Substitutions in a minibinder against a peptidase M15A domain protein

The target is a Peptidase M15A C-terminal domain-containing protein: MKHFNISECTRSETATAKGIDNTPGVEHLAHIVETVETLLDPLRDAWEDYCHHLGLGTPGIRISSGYRGPVLNAAVGGSITSAHCHGYAFDLIPLNQKMTEFKSFCRKFLADRPFDQLISEGENEAGLPSWIHVGYKSPRGEQCRQFLSMRDGKYYSMT

The starting binder has 66 residues: NENMTRAEIKAEMVRLERRYARLEPKIMYMYLVLGLGDSPAFLKNLRKAKRPFDRLDKLERMLEAM

Folding the sequences together gives this model.
């Protein structure tokens, strides 16, 4: 693991505030490591190159939500079928706050790679996301390659 | 793999479950007690556990399809 560590993938302010144990089991730890090494580390390397070529500033990426155990997932109102519960999905925010550029970059980066979902989450009227959800596999191990936007609780094809 | 009988699938699942049961406590001890979650040694042991887990999942799906 190059750019991310397991503690970043399991960290939750909600879990800390509510005293929820968010420890993954062995199978979910393995899913986290697979996703980071196969998808997130390459994505972070490519984002750095993208930032340098376009003059976007620091290429850091924060995981705002990664693995969510069943108790934590319920506490945040997540779906019971969430790929976060399996260590396969990660919510990302670029530290340079270039959300429009990060959305476009992620779409280009994933265009020819295996993945399950790219979701531009919490979009405003201009299509600016609040965060980017990257899913490597569904809970059943599927890679459906969906490009989605979410606005006001509704999902659309990403534009 | 598609030529296995139900009995053969179940027997292989038992062997893999025993292998996983030996690995799981060691991995969790390294993670929770020793704090080695990002160490090369922990990641190596975690990758060793992945193969029997993936094989178990495949065998379970094959059994459901029969």

The site centres on a target helix carrying nonpolar V26, L29, A30 and V33 and acidic E27, E34 and E37, with target loops alongside. The binder meets it with two helices and their connecting loop. All structures here, and all gains, losses and ties, are computed estimates rather than measurements. Each variant is compared with the working design, the best so far, and residues belong to the binder unless marked as the target's.

Q: D57, in helix 2, has no steady target contact. Is the D57R variant predicted to bind less or more avidly?

A: More avidly, and D57R joins the working design. Arginine forms a salt bridge with target E27, so the gain plausibly comes from offering that acid a long, positive partner.

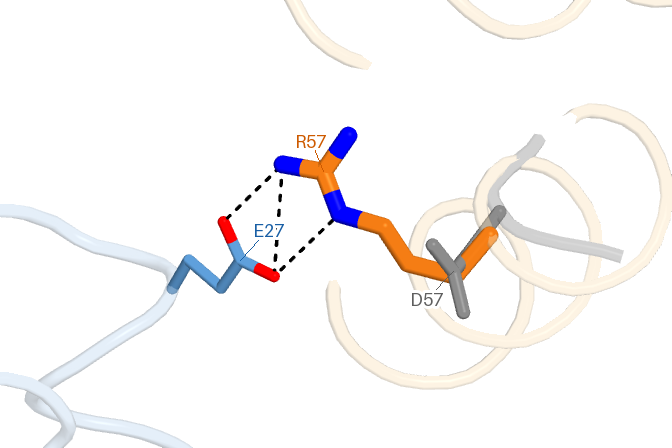
D57R beside target E27, with the old side chain gray, the new one orange and the target blue. Here and below, any dashes link polar atoms that lie close in one sampled model; a bond that most other predictions lack is treated as absent in the text.

Q: Y31, in helix 1, rests against target I6 and L29. What is the expected binding outcome of Y31I?

A: Likely much impaired. Isoleucine touches the same residues, so the contacts alone do not explain the loss.

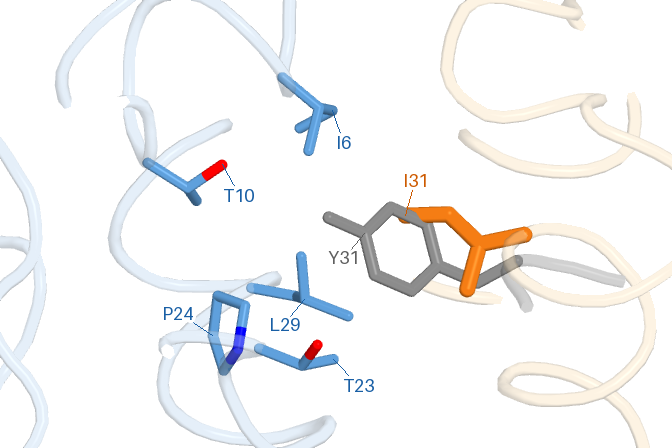
Y31I among target I6, T10, T23, P24 and L29.

Q: E24 in helix 1 touches target V26, and F42 in helix 2 touches target I6. What happens with E24M and F42V together?

A: Modelled binding deteriorates sharply, and the binder cannot be reliably placed. Losing the charge, losing the ring, or both could be responsible.

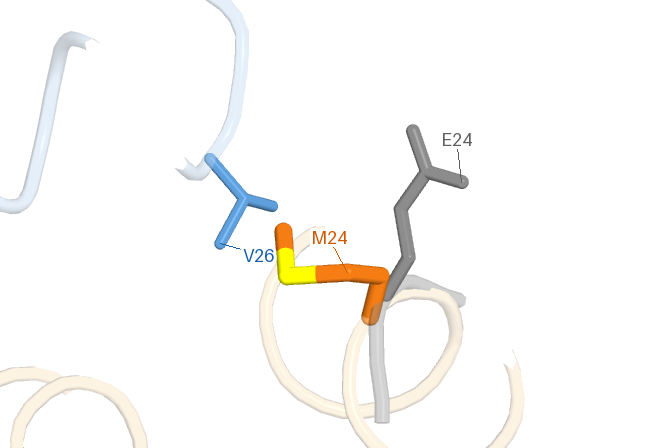
E24M near target V26, overlaid on the working design's pose.

Q: E64, in helix 2, forms a salt bridge with target R140. How does E64K change predicted affinity?

A: Predicted affinity falls. Lysine finds no steady contact, presumably because its positive charge cannot pair with arginine's.

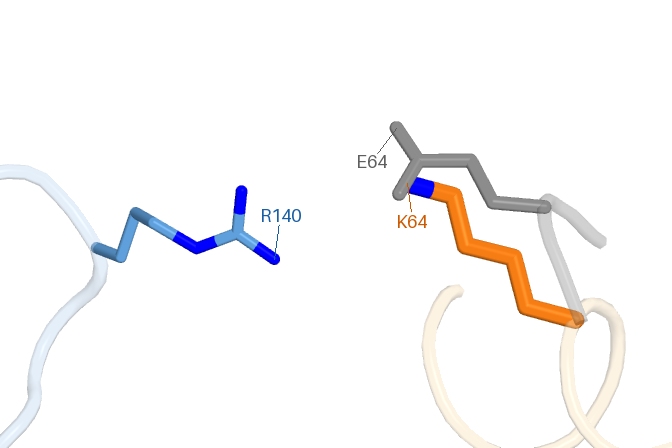
E64K beside target R140.

Q: R47, in helix 2, pairs with the charge of target E37. Is the R47N variant predicted to bind less or more avidly?

A: Less avidly. Short, neutral asparagine loses the salt bridge, and D54 now lies near the like charge of target E34. Both may contribute.

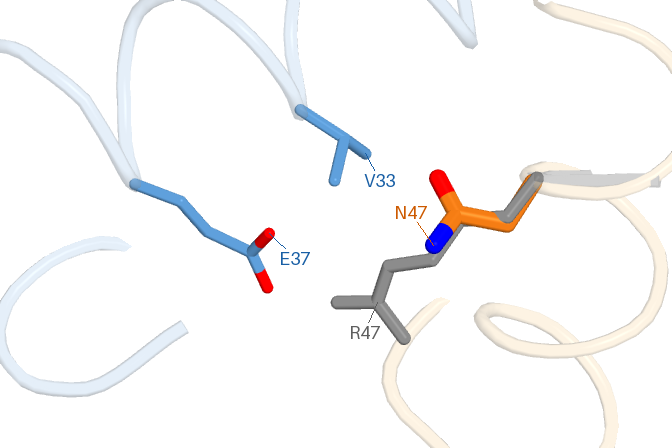
R47N with target V33 and E37.

Q: E24 lies against target V26. What binding outcome should we expect from E24W?

A: Likely severely impaired, with no dependable bound arrangement. A bulky aromatic ring may not fit here, though there are no contacts to confirm it.

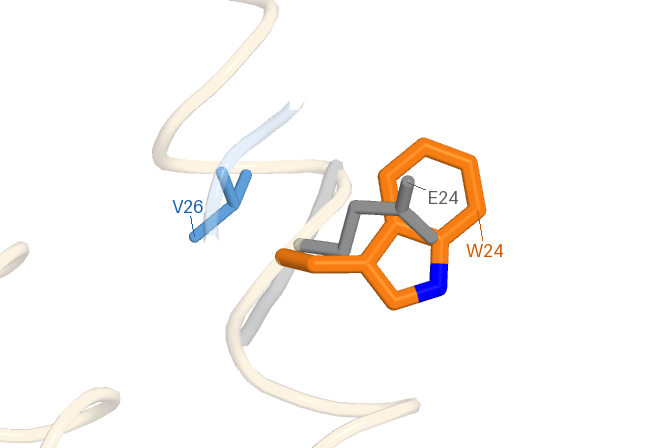
E24W beside target V26.

Q: L46, in helix 2, sits among target V26, L29, A30 and V33. What happens when the binder carries L46D?

A: Predicted binding deteriorates greatly, leaving the binder's placement uncertain. Burying a carboxylate among nonpolar side chains strips away its water without supplying a partner, which is the probable cost.

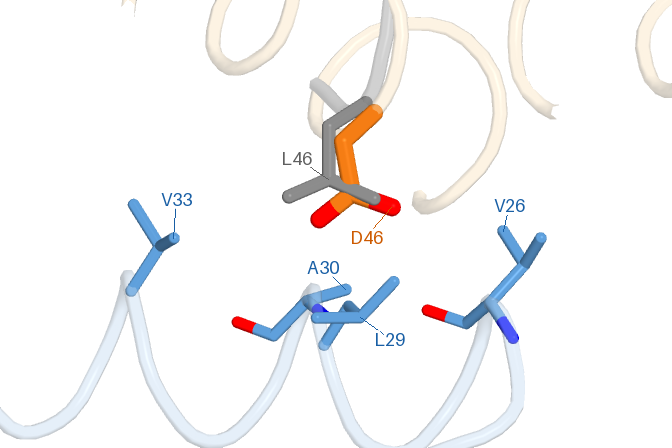
L46D overlaid on the working design's pose, with target V26, L29, A30 and V33.

Q: F42 touches target I6, while N45, also in helix 2, has no lasting contact. How does predicted affinity respond to F42W with N45E?

A: It rises, and both substitutions are carried forward. W42 spans target I6, L29 and V33, while E45 stays off the target. Elsewhere, M28, D38 and F53 gain contacts with target L29, I6 and V26 respectively, and K50 leaves target A30. Broader nonpolar packing is a plausible cause, but neither substitution is tested alone.

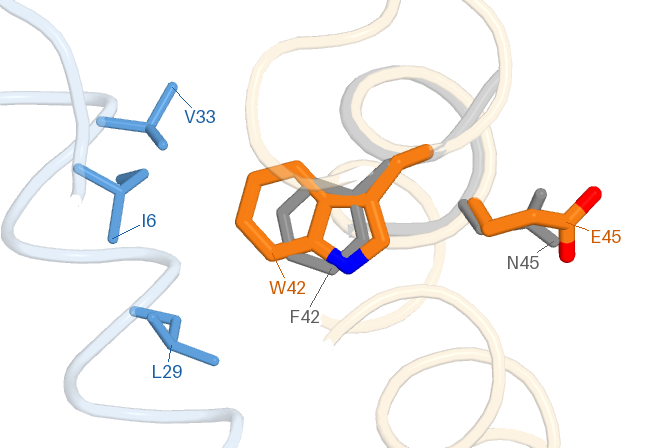
F42W and N45E with target I6, L29 and V33.

Q: E24 touches target V26, and K50 in helix 2 bridges to target E34 while near the positive target K137. Is a variant with E24F and K50Y predicted to bind less or more avidly?

A: Far less avidly. F24 still meets target V26, and Y50 lies against target A30 and E34 without a salt bridge. This pair alone cannot show which change matters.

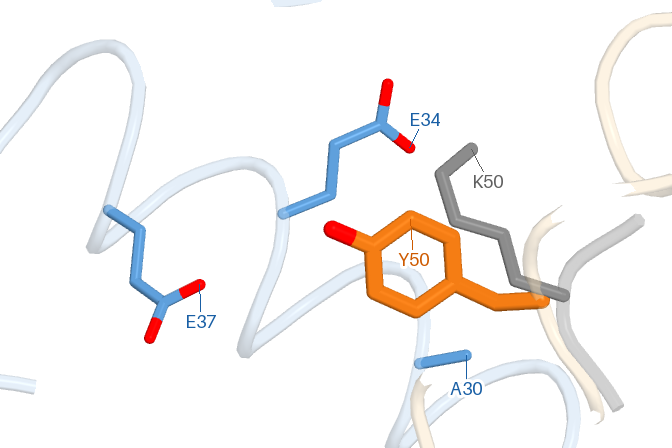
K50Y with target A30, E34 and E37.

Q: Y20, in helix 1, also leans on target V26. What is the expected binding outcome of Y20I?

A: Likely improved, so Y20I enters the working design. Isoleucine makes no steady target contact, and R61 loses a hydrogen bond to the backbone of target R140. These changes leave the gain unexplained.

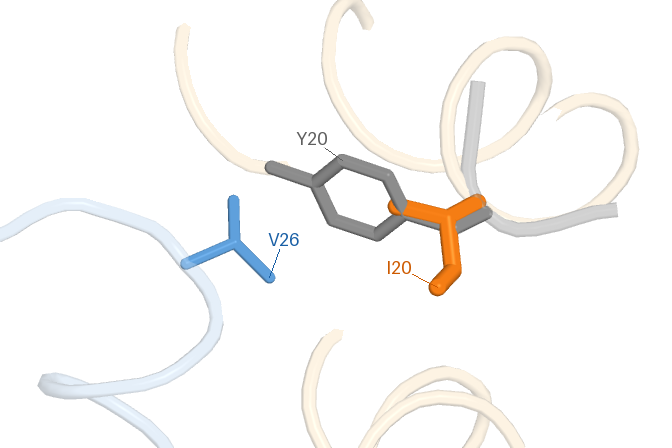
Y20I near target V26.

Q: A49, in helix 2, only grazes target V26, and K50 pairs with target E34. What happens with A49E and K50R?

A: Modelled binding deteriorates. R50 keeps the salt bridge, R61 regains its backbone hydrogen bond, and E49 presses on target V26. A new charge beside valine may be costly, though the two effects are not separated.

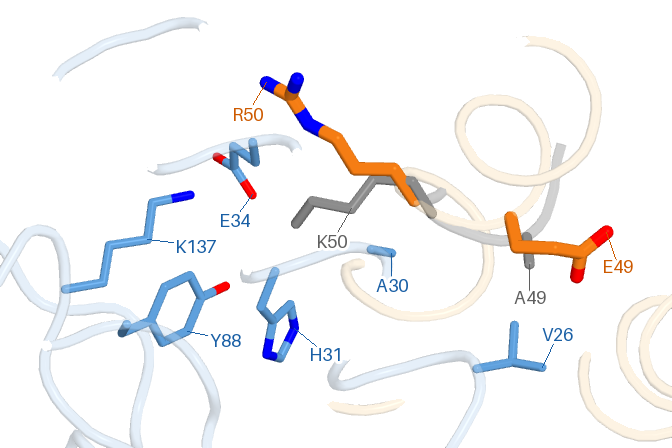
A49E and K50R with target V26, A30, E34 and K137.

Q: L46 contacts target L29, A30 and V33, and F53 in helix 2 covers target V26 and E27. How do L46F and F53W together change predicted affinity?

A: It falls steeply, and no trustworthy complex emerges. Either enlarged side chain could crowd the target helix.

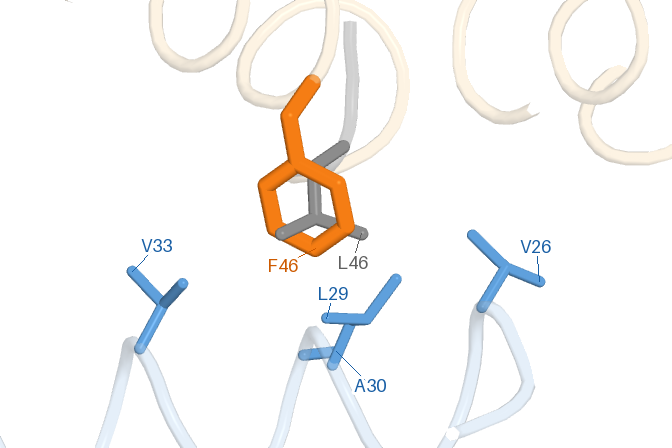
L46F with target V26, L29, A30 and V33.

Q: L32, in helix 1, just brushes target T23. Is the L32A variant predicted to bind less or more avidly?

A: About equally avidly, so the working design stands. Alanine gives up the contact, which apparently contributes little.

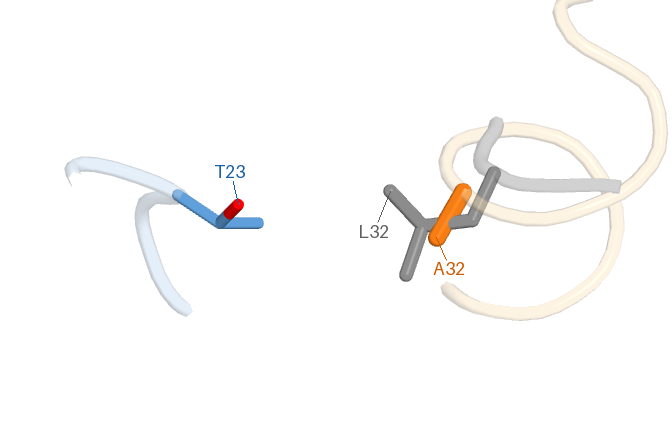
L32A near target T23.

Q: With E24 resting on target V26, what binding outcome is expected from E24K?

A: Likely comparable, and E24 stays. Lysine keeps the contact, suggesting that the sign of the charge matters little here.

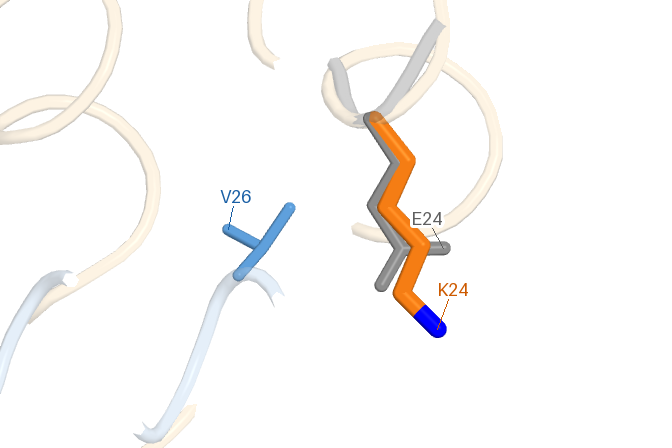
E24K beside target V26.

Q: F53 lies across target V26 and E27. What happens when the binder carries F53Y?

A: Predicted binding stays about level, and F53 remains. Tyrosine meets the same residues, so its extra hydroxyl seems tolerated but unhelpful.

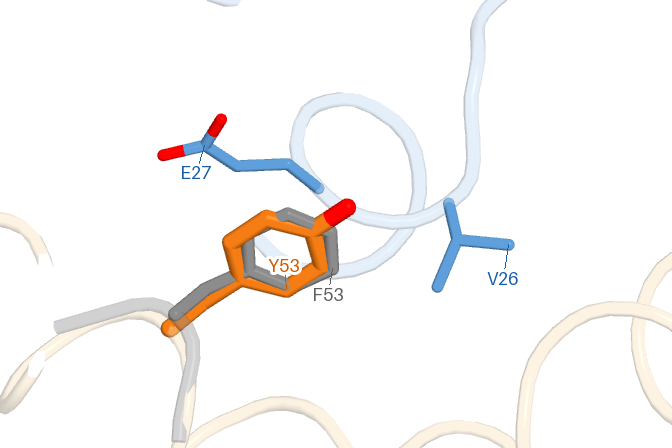
F53Y with target V26 and E27.

Q: I27 in helix 1 touches target V26. D38 in the loop contacts target N5 and I6, hydrogen bonding to the latter's backbone. How do I27V and D38I change predicted affinity?

A: It holds roughly steady, and neither is kept. V27 retains its contact, while I38 loses the hydrogen bond and replaces L43 against target M1. K50 also gains target A30 and moves clear of target K137, so gains may offset losses.

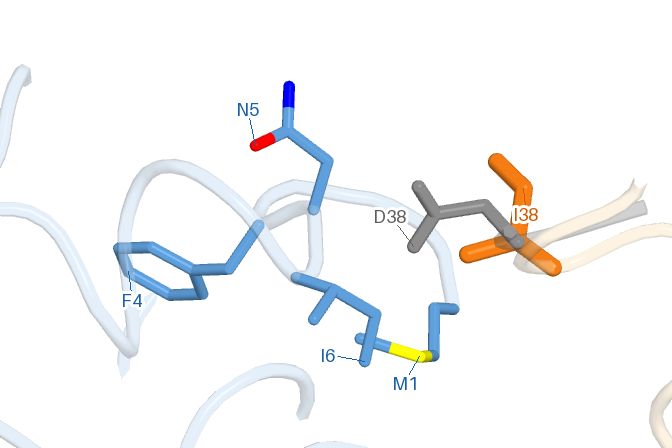
D38I with target M1, F4, N5 and I6.

Q: K50 bridges to target E34, close to target K137. Is K50Y alone predicted to bind less or more avidly?

A: About equally avidly, and K50 stays. Tyrosine settles on target A30, perhaps trading the bridge for packing and less repulsion. This points to E24F as the trouble in the earlier pair, although that variant lacks Y20I.

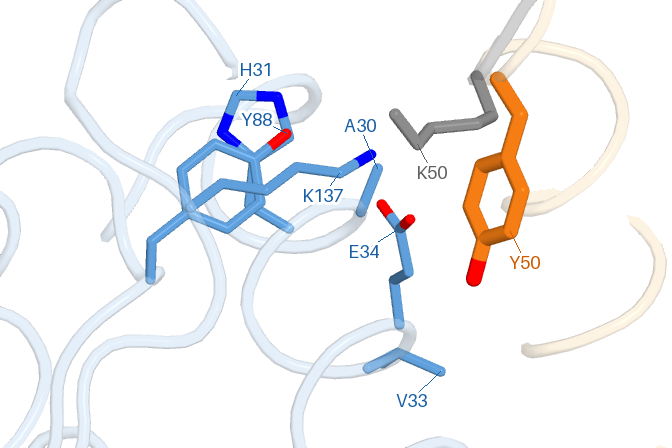
K50Y with target A30, V33, E34 and K137.

Q: E24 touches target V26, and R61 in helix 2 lies against target R140 despite their like charges. What binding outcome is expected from E24D with R61H?

A: Likely comparable, and neither is adopted. D24 keeps its contact, and H61 touches and hydrogen bonds to target R140. The seemingly friendlier pairing brings no net gain in this combination.

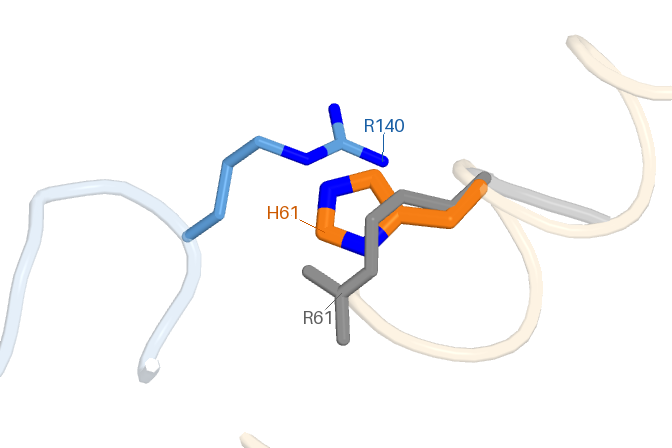
R61H beside target R140.

The best design carries Y20I, F42W, N45E and D57R, and is predicted to bind far better than the start, in a confidently modelled complex: NENMTRAEIKAEMVRLERRIARLEPKIMYMYLVLGLGDSPAWLKELRKAKRPFDRLRKLERMLEAM

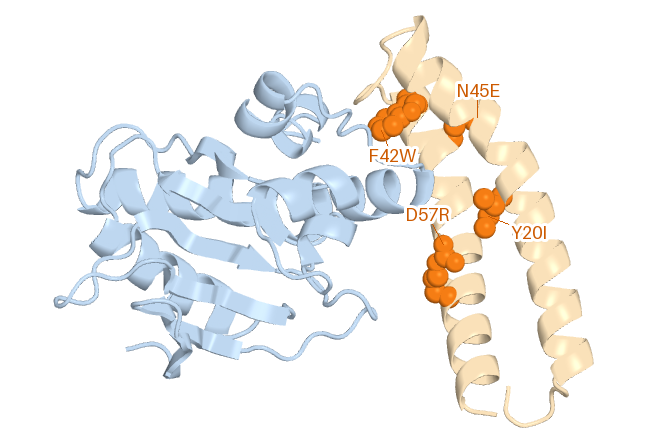
The final complex, with the target pale blue, the binder pale orange and side chains that differ from the start as orange spheres.

The predictions favor nonpolar cover for target I6, V26, L29, A30 and V33: leucine at binder position 46, tyrosine rather than isoleucine at 31, phenylalanine or tyrosine at 53, and tryptophan at 42, tested only alongside E45. Around this core they favor opposite charges, with R57 facing target E27 and R47 facing target E37. Glutamate also beats lysine at 64, although its bridge to target R140 is not steady in the final model.

Position 24 accepts either charge, 50 accepts lysine or tyrosine, 32 can shrink to alanine, and 20 does better with isoleucine than tyrosine. The predictions argue against aromatic rings at 24, an acid at 46, enlarging 46 and 53 together, and the pairs E24M with F42V and A49E with K50R.